The target is a helix-turn-helix domain-containing protein from Actinomycetes.

Target sequence: MTRSNARRVVIGSMTIEDVMADLGIARSTFYEWRAKNRAPRCRRLPNGKIRVRIADYESWLDSLSEEAA

Starting antibody Fv, its heavy (HC) and light (LC) chains each numbered sequentially: VH: QVQLVQSGAEVKKPGASVKVSCKASGYFIISHDMSWVRQAPGQGIEWMGWIRPTNGKTNYAQKVQGRVTMTTDRSTSTAYMDLRSLRSDDTAVYYCARPPNLRLIDLGVPNSNDVWGQGTTVTVSS VL: DVVMTQSPLSLPVTLGQPASISCRSSQSLLDSDGNNYLNWFQQRPGQSPRRLIYKASNRLSGVPDRFSGSGSGTDFTLKISRVEAEDVGFYYCMQTLQSPYTFGGGTKVEIK

Structure prediction before any mutation:
């Protein structure tokens, strides 16, 4: 239950679809960010699929942090 | 749908502690800060603090500094607020809230609205 | 602490008519980035609060366009252009320029 509800955020890597779903963004938005070097760090697998390590997603989120309420 | 569901009502004596839980669903809990506020009966809203789940950084209101601990558990998608050394003036409804991420809004991520838990009534009486 | 003062405390309104709520801060909320760190919240009877406005004048998604915020520095206003029945409840301003973040005392909007 807990691991499936956490959507692999705790223990692994994310697909681009996982990132898109979490942020509520379109695929074109993610690739635009990537082209402008504004996306979370990605790895390209030999089959062409893109993955985002959880630690890199967390670092990217931290770079966007501001004091909010 | 993004949702925050809080633990049930608590009745405590002065000097005790309370730990309120706030379970997040519909998003990765690490993607947004979590704020905690409270509202005493018939009164306005008081900000208590926030936690950043990515690194555990917190910012507490000075009035509760030293008595409050805010944490998250990523594996259960749950945030916690632990308030110690309770006093009668801690009687309130406690809310968790996911504030909007304004930097994501600036990047064109639409609809990063705040989401609120349903509230948890904590009554402190002798 | 930054003190937030709202007026009026109670605002009886007629359906379909405009309403205006004032919020004043004890210090300027205008930051060096040109933004005013002032938010407006609505709390309907028996419900959790929800944010309507951030940075003085920006509506969050899903907030009806009859709500608008204005002002700068120390004086801010929330306006409802045509009050509807579902607008009954309490409205709070909140500053997020400096910790501790502080709310105004609230304004009760009710239909007369």

All structures and effects described here come from computation, not from experiment.

The first variant puts LC Y37R into the starting design, whose pose is too uncertain to show what the tyrosine touches. With this substitution, the antibody is probably a stronger binder, and it becomes the reference for further changes. LC Arg37 forms a salt bridge with target Glu66 and hydrogen bonds to the Glu67 backbone, suggesting that positive charge anchors the target's acidic tail.

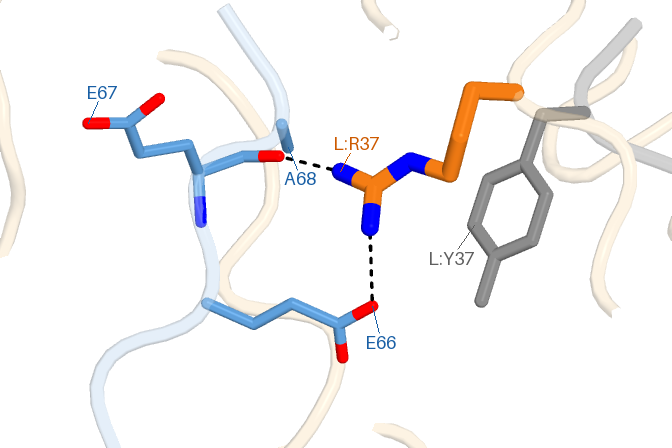
LC Y37R, with the old side chain gray, the new one orange, and target Glu66, Glu67 and Ala68 blue. The close-ups each come from a single predicted structure, whose polar contacts are dashed; the text counts only contacts that most of the models share.

HC N55D+L102I+L104P replaces an asparagine grazing target Asp62, a leucine against Glu66 and Ala68, and another against Leu23, Trp60 and Leu64. This variant is predicted to attach far less firmly, and the reference stays. No reliable pose emerges, but aspartate may repel target Asp62 and proline may distort CDR-H3.

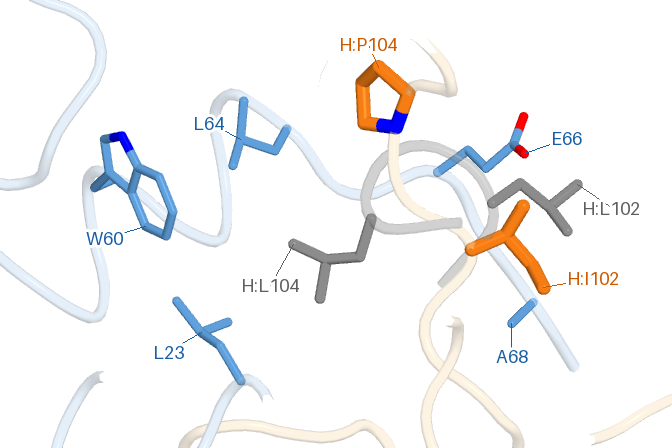
HC L102I+L104P with target Leu23, Trp60, Leu64, Glu66 and Ala68.

HC S35H changes a serine that hydrogen bonds to the backbone of target Ala69. The variant underperforms the reference in predicted binding and is dropped. Its pose is uncertain; perhaps the ring is too bulky for the serine's space.

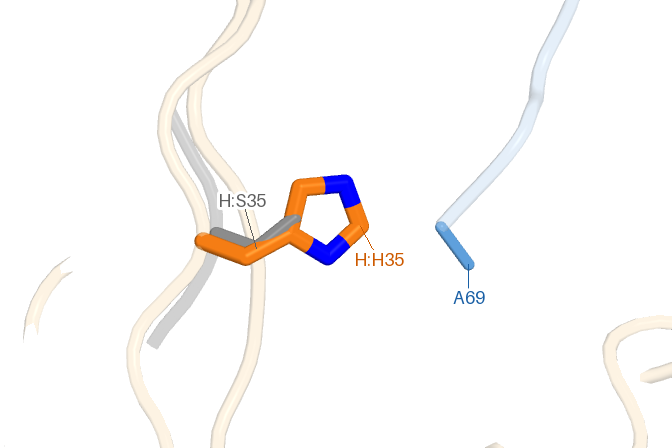
HC S35H with target Ala69.

HC N111S shortens a CDR-H3 residue that hydrogen bonds to the target backbone at Asp22 and Leu23 and rests against Leu23. The computed binding call is essentially no change, so asparagine stays. Serine still bonds to the Leu23 backbone, while neighboring HC Val109 and Pro110 lose contacts with target Leu23 and Gly24. This edge of the interface seems forgiving.

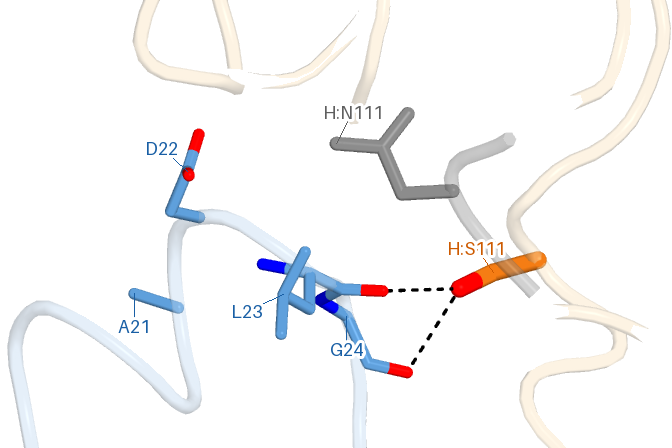
HC N111S with target Asp22, Leu23 and Gly24.

HC N59K+L102F+L104S alters an asparagine brushing target Glu67, along with the leucines facing the target's tail and its Trp60 patch. The result is probably a weaker binder than the reference and is set aside. There is no dependable pose to inspect, though a small, polar serine would likely cover that hydrophobic patch poorly.

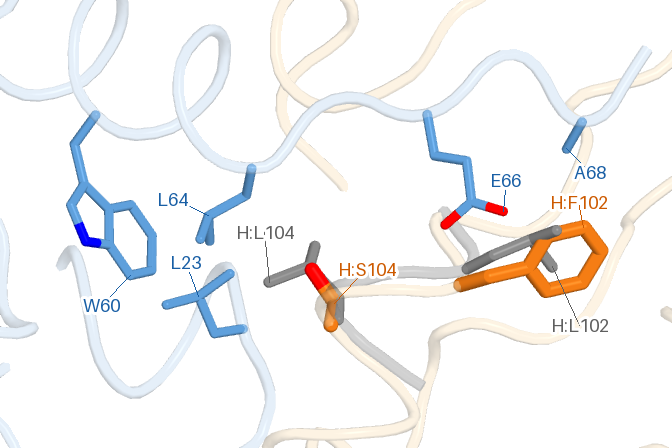
HC L102F+L104S with target Leu23, Trp60, Leu64, Glu66 and Ala68.

HC F28L comes with LC L60F+Y101R. HC Phe28 lies against target Asn5, Met14, Asp18 and Asp22, LC Leu60 has no lasting contact, and LC Tyr101 hydrogen bonds to target Glu67 and touches Ala69. The variant is expected to attach more firmly and becomes the reference.

LC Arg101 makes a salt bridge with target Glu67 and bonds to the backbone of Glu67 and Ala68. HC Leu28 retains target Met14 and Asp22, LC Phe60 stays unengaged, and HC Leu107 gains a backbone hydrogen bond to target Trp33, although a few other contacts fade. More positive charge at the tail is a plausible explanation, but the substitutions share the credit.

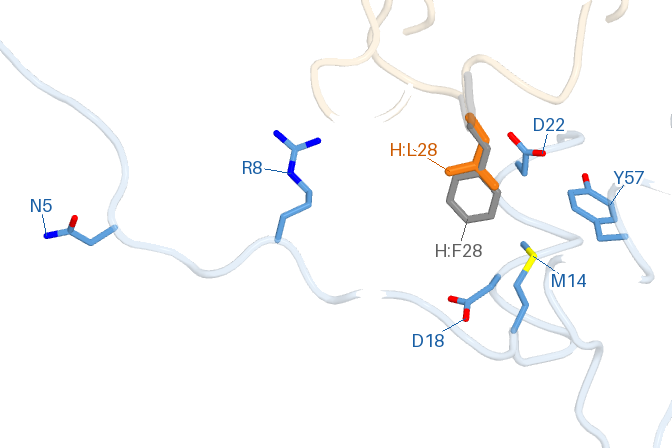
HC F28L with target Asn5, Met14, Asp18 and Asp22.

HC D33P+S35N with LC R37Y changes two residues beside target Ala68 and the arginine paired with Glu66. In the model, this variant binds less well than the reference, which stands. The pose moves, HC Pro33 only skims target Ser65, and the other new residues find no steady partner. Losing the salt bridge likely contributes, since LC Arg37 helped when introduced alone.

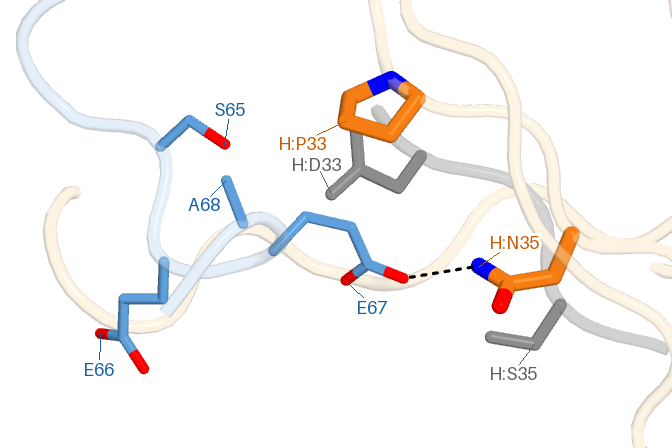
HC D33P+S35N with target Ser65 through Ala68.

In HC D33R+T54I with LC R101Y, the outgoing aspartate touches target Ala68, the threonine meets Glu58 and hydrogen bonds to Asp62, and the arginine pairs with Glu67. The predicted binding call is a loss, so nothing is kept. In a shifted pose, HC Arg33 bonds to the target's Glu66 backbone, HC Ile54 keeps only Glu58, and LC Tyr101 rests on target Ala69. The salt bridges from LC positions 37 and 101 both vanish, which may explain the decline.

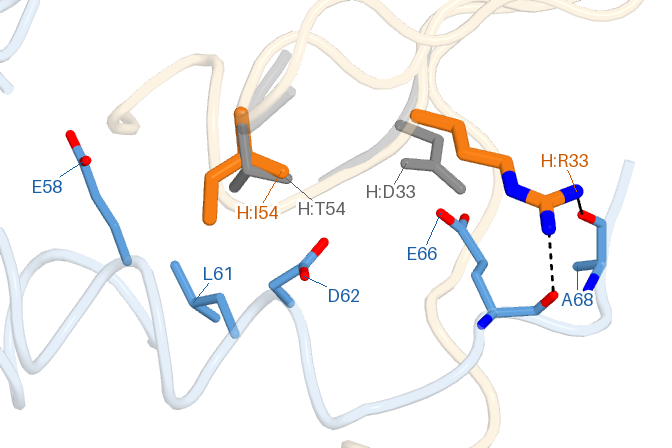
HC D33R+T54I with target Glu58, Asp62, Glu66 and Ala68.

HC Y27L+D33N+L104W replaces a tyrosine grazing target Asp22, the aspartate on Ala68, and the leucine on Trp60 and Leu64. This is probably a much weaker binder than the reference, and it is discarded. The pose is unresolved; tryptophan, though hydrophobic, may be too large here.

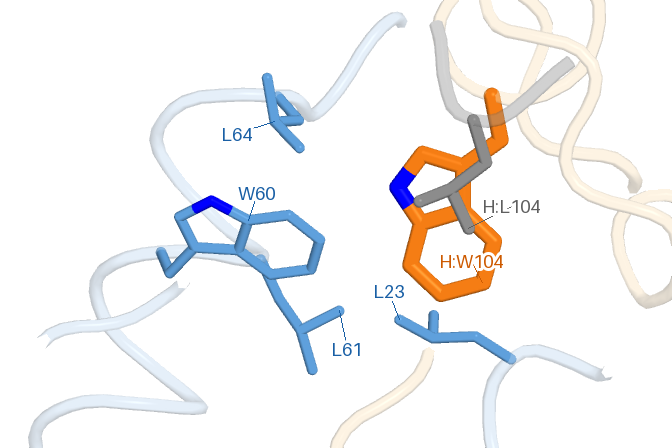
HC L104W with target Leu23, Trp60, Leu61 and Leu64.

HC R52Q removes a CDR-H2 arginine that hydrogen bonds to the backbone of target Glu66. The variant is predicted to attach about as firmly, and arginine is retained. Glutamine bonds to target Asp62 and Ser65 instead, so one set of polar contacts apparently makes up for another.

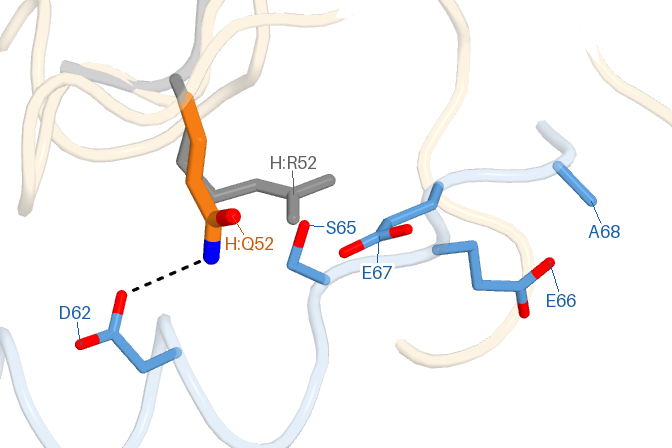
HC R52Q with target Asp62, Ser65 and Glu66.

HC Y27L+L104D+L107I changes the tyrosine near target Asp22, the leucine on Trp60 and Leu64, and a leucine lying across Trp33, Arg38 and Leu64. The variant falls far short of the reference in modelled binding and is dropped. It cannot be placed with confidence, but burying aspartate against hydrophobic residues would likely be costly.

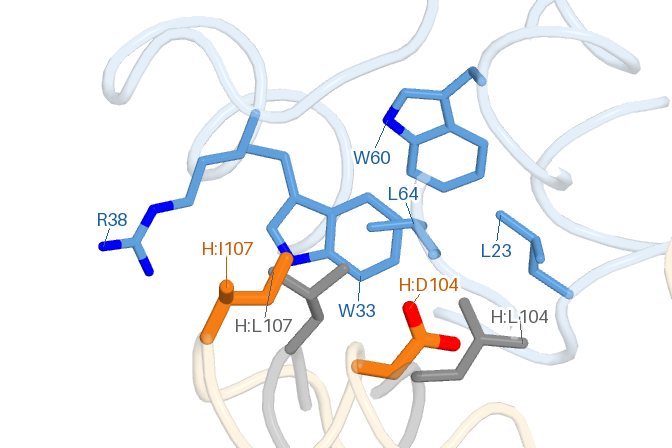
HC L104D+L107I with target Trp33, Arg38, Trp60 and Leu64.

HC S31Y+L104I+V109Y swaps a serine bonded to target Asp22, the leucine on Trp60 and Leu64, and a valine against Leu23, Ile25 and Trp33. The computed binding call is a large loss, leaving the reference in place. Without a settled pose the cause is unclear: the tyrosines may crowd the interface, or isoleucine's branching may fit badly.

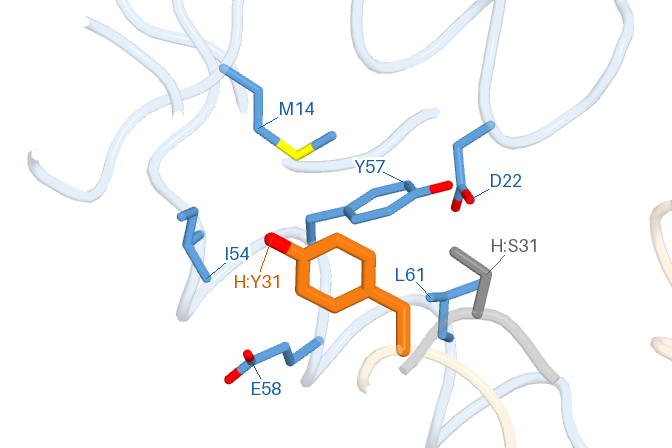
HC S31Y with target Asp22, Tyr57, Glu58 and Leu61.

HC H32Y+N55K with LC D31S changes residues whose only contact is a glancing one between HC Asn55 and target Asp62. Carrying these, the antibody is probably a stronger binder, and it becomes the reference. HC Lys55 forms a salt bridge with target Asp62, and HC Ser31 now reaches target Leu61. The other new residues make no steady contact, so the charge pair is the likeliest contributor, though it is not tested alone.

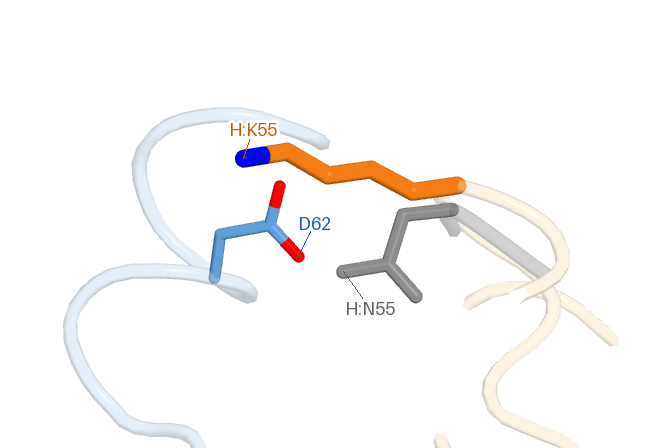
HC N55K with target Asp62.

HC Y27R+R103K with LC R101Q replaces a tyrosine skimming target Asn5 and Asp22, and arginines paired with Glu66 and Glu67, respectively. The variant is expected to attach much less firmly and is not kept. HC Arg27 finds a salt bridge with target Asp18, but the pose moves, HC Lys103 holds only target Leu64, and LC Gln101 disengages. A looser grip on the tail, together with lost hydrogen bonds to target Asp22, probably outweighs the new contacts.

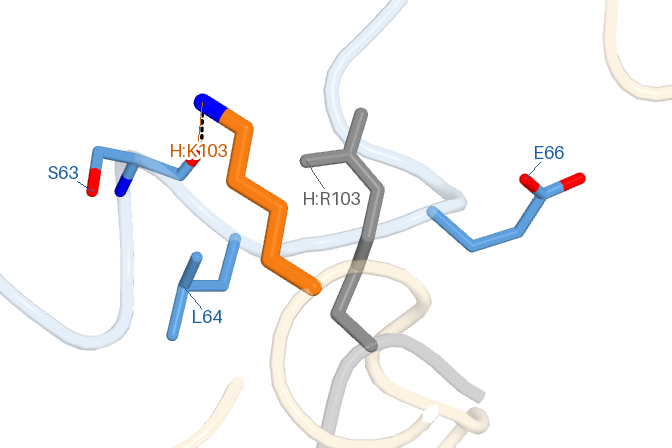
HC R103K with target Ser63, Leu64 and Glu66.

HC S31T+W50V+P99H alters the serine contacting target Asp22 and Leu61, a tryptophan brushing Glu67 and Ala68, and a proline with no stable partner. This variant outperforms the reference in predicted binding and takes its place. HC Thr31 keeps the serine's contacts and adds packing against target Asp22, while HC His99 stays unengaged. The pose adjusts, bringing HC Val50 and Asn59 onto target Ala69. The smaller valine may make room for the tail, though the individual effects cannot be separated.

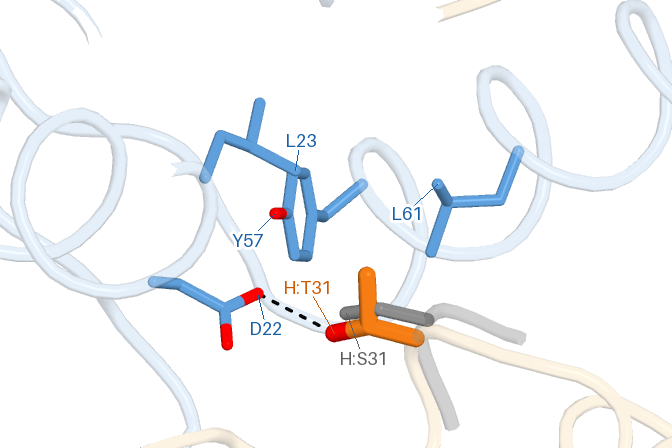
HC S31T with target Asp22, Leu23, Tyr57 and Leu61.

HC L28F+R103G with LC R101K changes the leucine on target Met14 and Asp22, an arginine now simply resting on Leu64 and Glu66, and another bonded to the Ala68 backbone. The predicted binding call is roughly no change, and the reference stays. LC Lys101 preserves the backbone bond, HC Gly103 makes little contact, and HC Phe28 spreads over target Asn5, Arg8, Val9, Met14 and Ile54. That wider packing may offset the missing arginine.

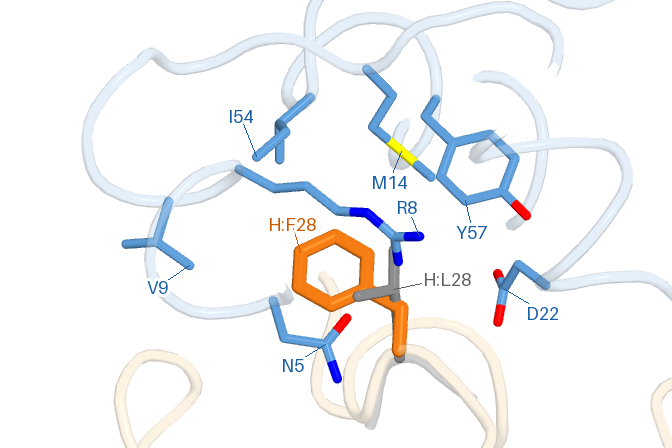
HC L28F with target Asn5, Arg8, Val9, Met14 and Ile54.

HC I30N+K55E with LC K55Y replaces an isoleucine on target Glu58 and lysines paired with Asp62 and Glu66, respectively. The result is probably a far weaker binder and is discarded. Neither new HC residue holds the target, and LC Tyr55 offers target Glu66 a hydrogen bond in place of a salt bridge. Removing positive charges while adding a negative one likely suits this acidic surface poorly.

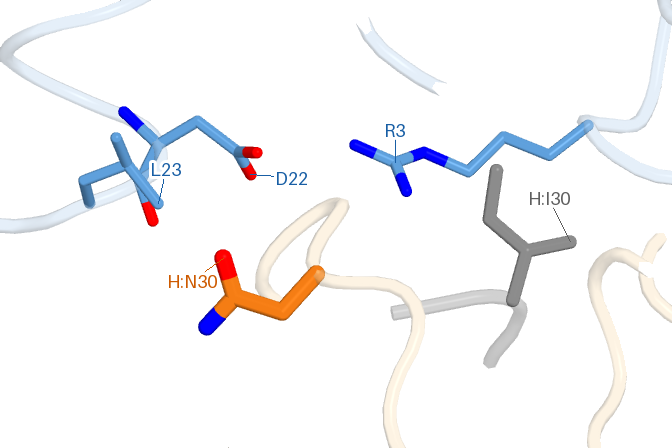
HC I30N, with the old binder laid onto the new pose, alongside target Arg3, Asp22 and Leu23.

The best design overall carries HC F28L+S31T+H32Y+W50V+N55K+P99H and LC D31S+Y37R+L60F+Y101R. It has a confidently modelled interface and is predicted to bind far better than the start.

Final sequence: VH: QVQLVQSGAEVKKPGASVKVSCKASGYLIITYDMSWVRQAPGQGIEWMGVIRPTKGKTNYAQKVQGRVTMTTDRSTSTAYMDLRSLRSDDTAVYYCARHPNLRLIDLGVPNSNDVWGQGTTVTVSS VL: DVVMTQSPLSLPVTLGQPASISCRSSQSLLSSDGNNRLNWFQQRPGQSPRRLIYKASNRFSGVPDRFSGSGSGTDFTLKISRVEAEDVGFYYCMQTLQSPRTFGGGTKVEIK

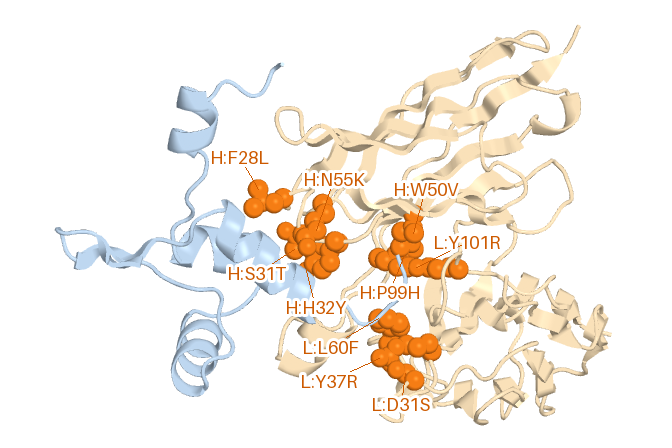
The final complex, with the target pale blue, the binder pale orange, and side chains that differ from the start as orange spheres.

For this target, the predictions favor positive charge facing the acidic tail and the helix before it. LC Arg37 and Lys55 pair with target Glu66, LC Arg51 with target Glu67, HC Lys55 with target Asp62, and HC Arg74 with target Glu58. Of these, only LC Arg37 is supported by a single substitution. At LC position 101, either arginine or lysine can bond to the tail's backbone.

They also favor medium-sized hydrophobic side chains in CDR-H3: HC Leu104 on target Trp60 and Leu64, and HC Leu107 and Val109 around target Trp33. Every variant replacing HC Leu104 fares worse, though always alongside other substitutions. Small hydroxyl side chains suit HC positions 31 and 54, which bond to target Asp22 and Asp62, with hydrophobic residues at HC 28 and 30 packing nearby. HC 52 tolerates glutamine, and HC 111 serine.

The predictions argue against histidine at HC 35 and, less directly, against acidic residues at HC 55 or 104, large rings at HC 31, 104 or 109, and stripping positive charge from the light chain where it meets the tail.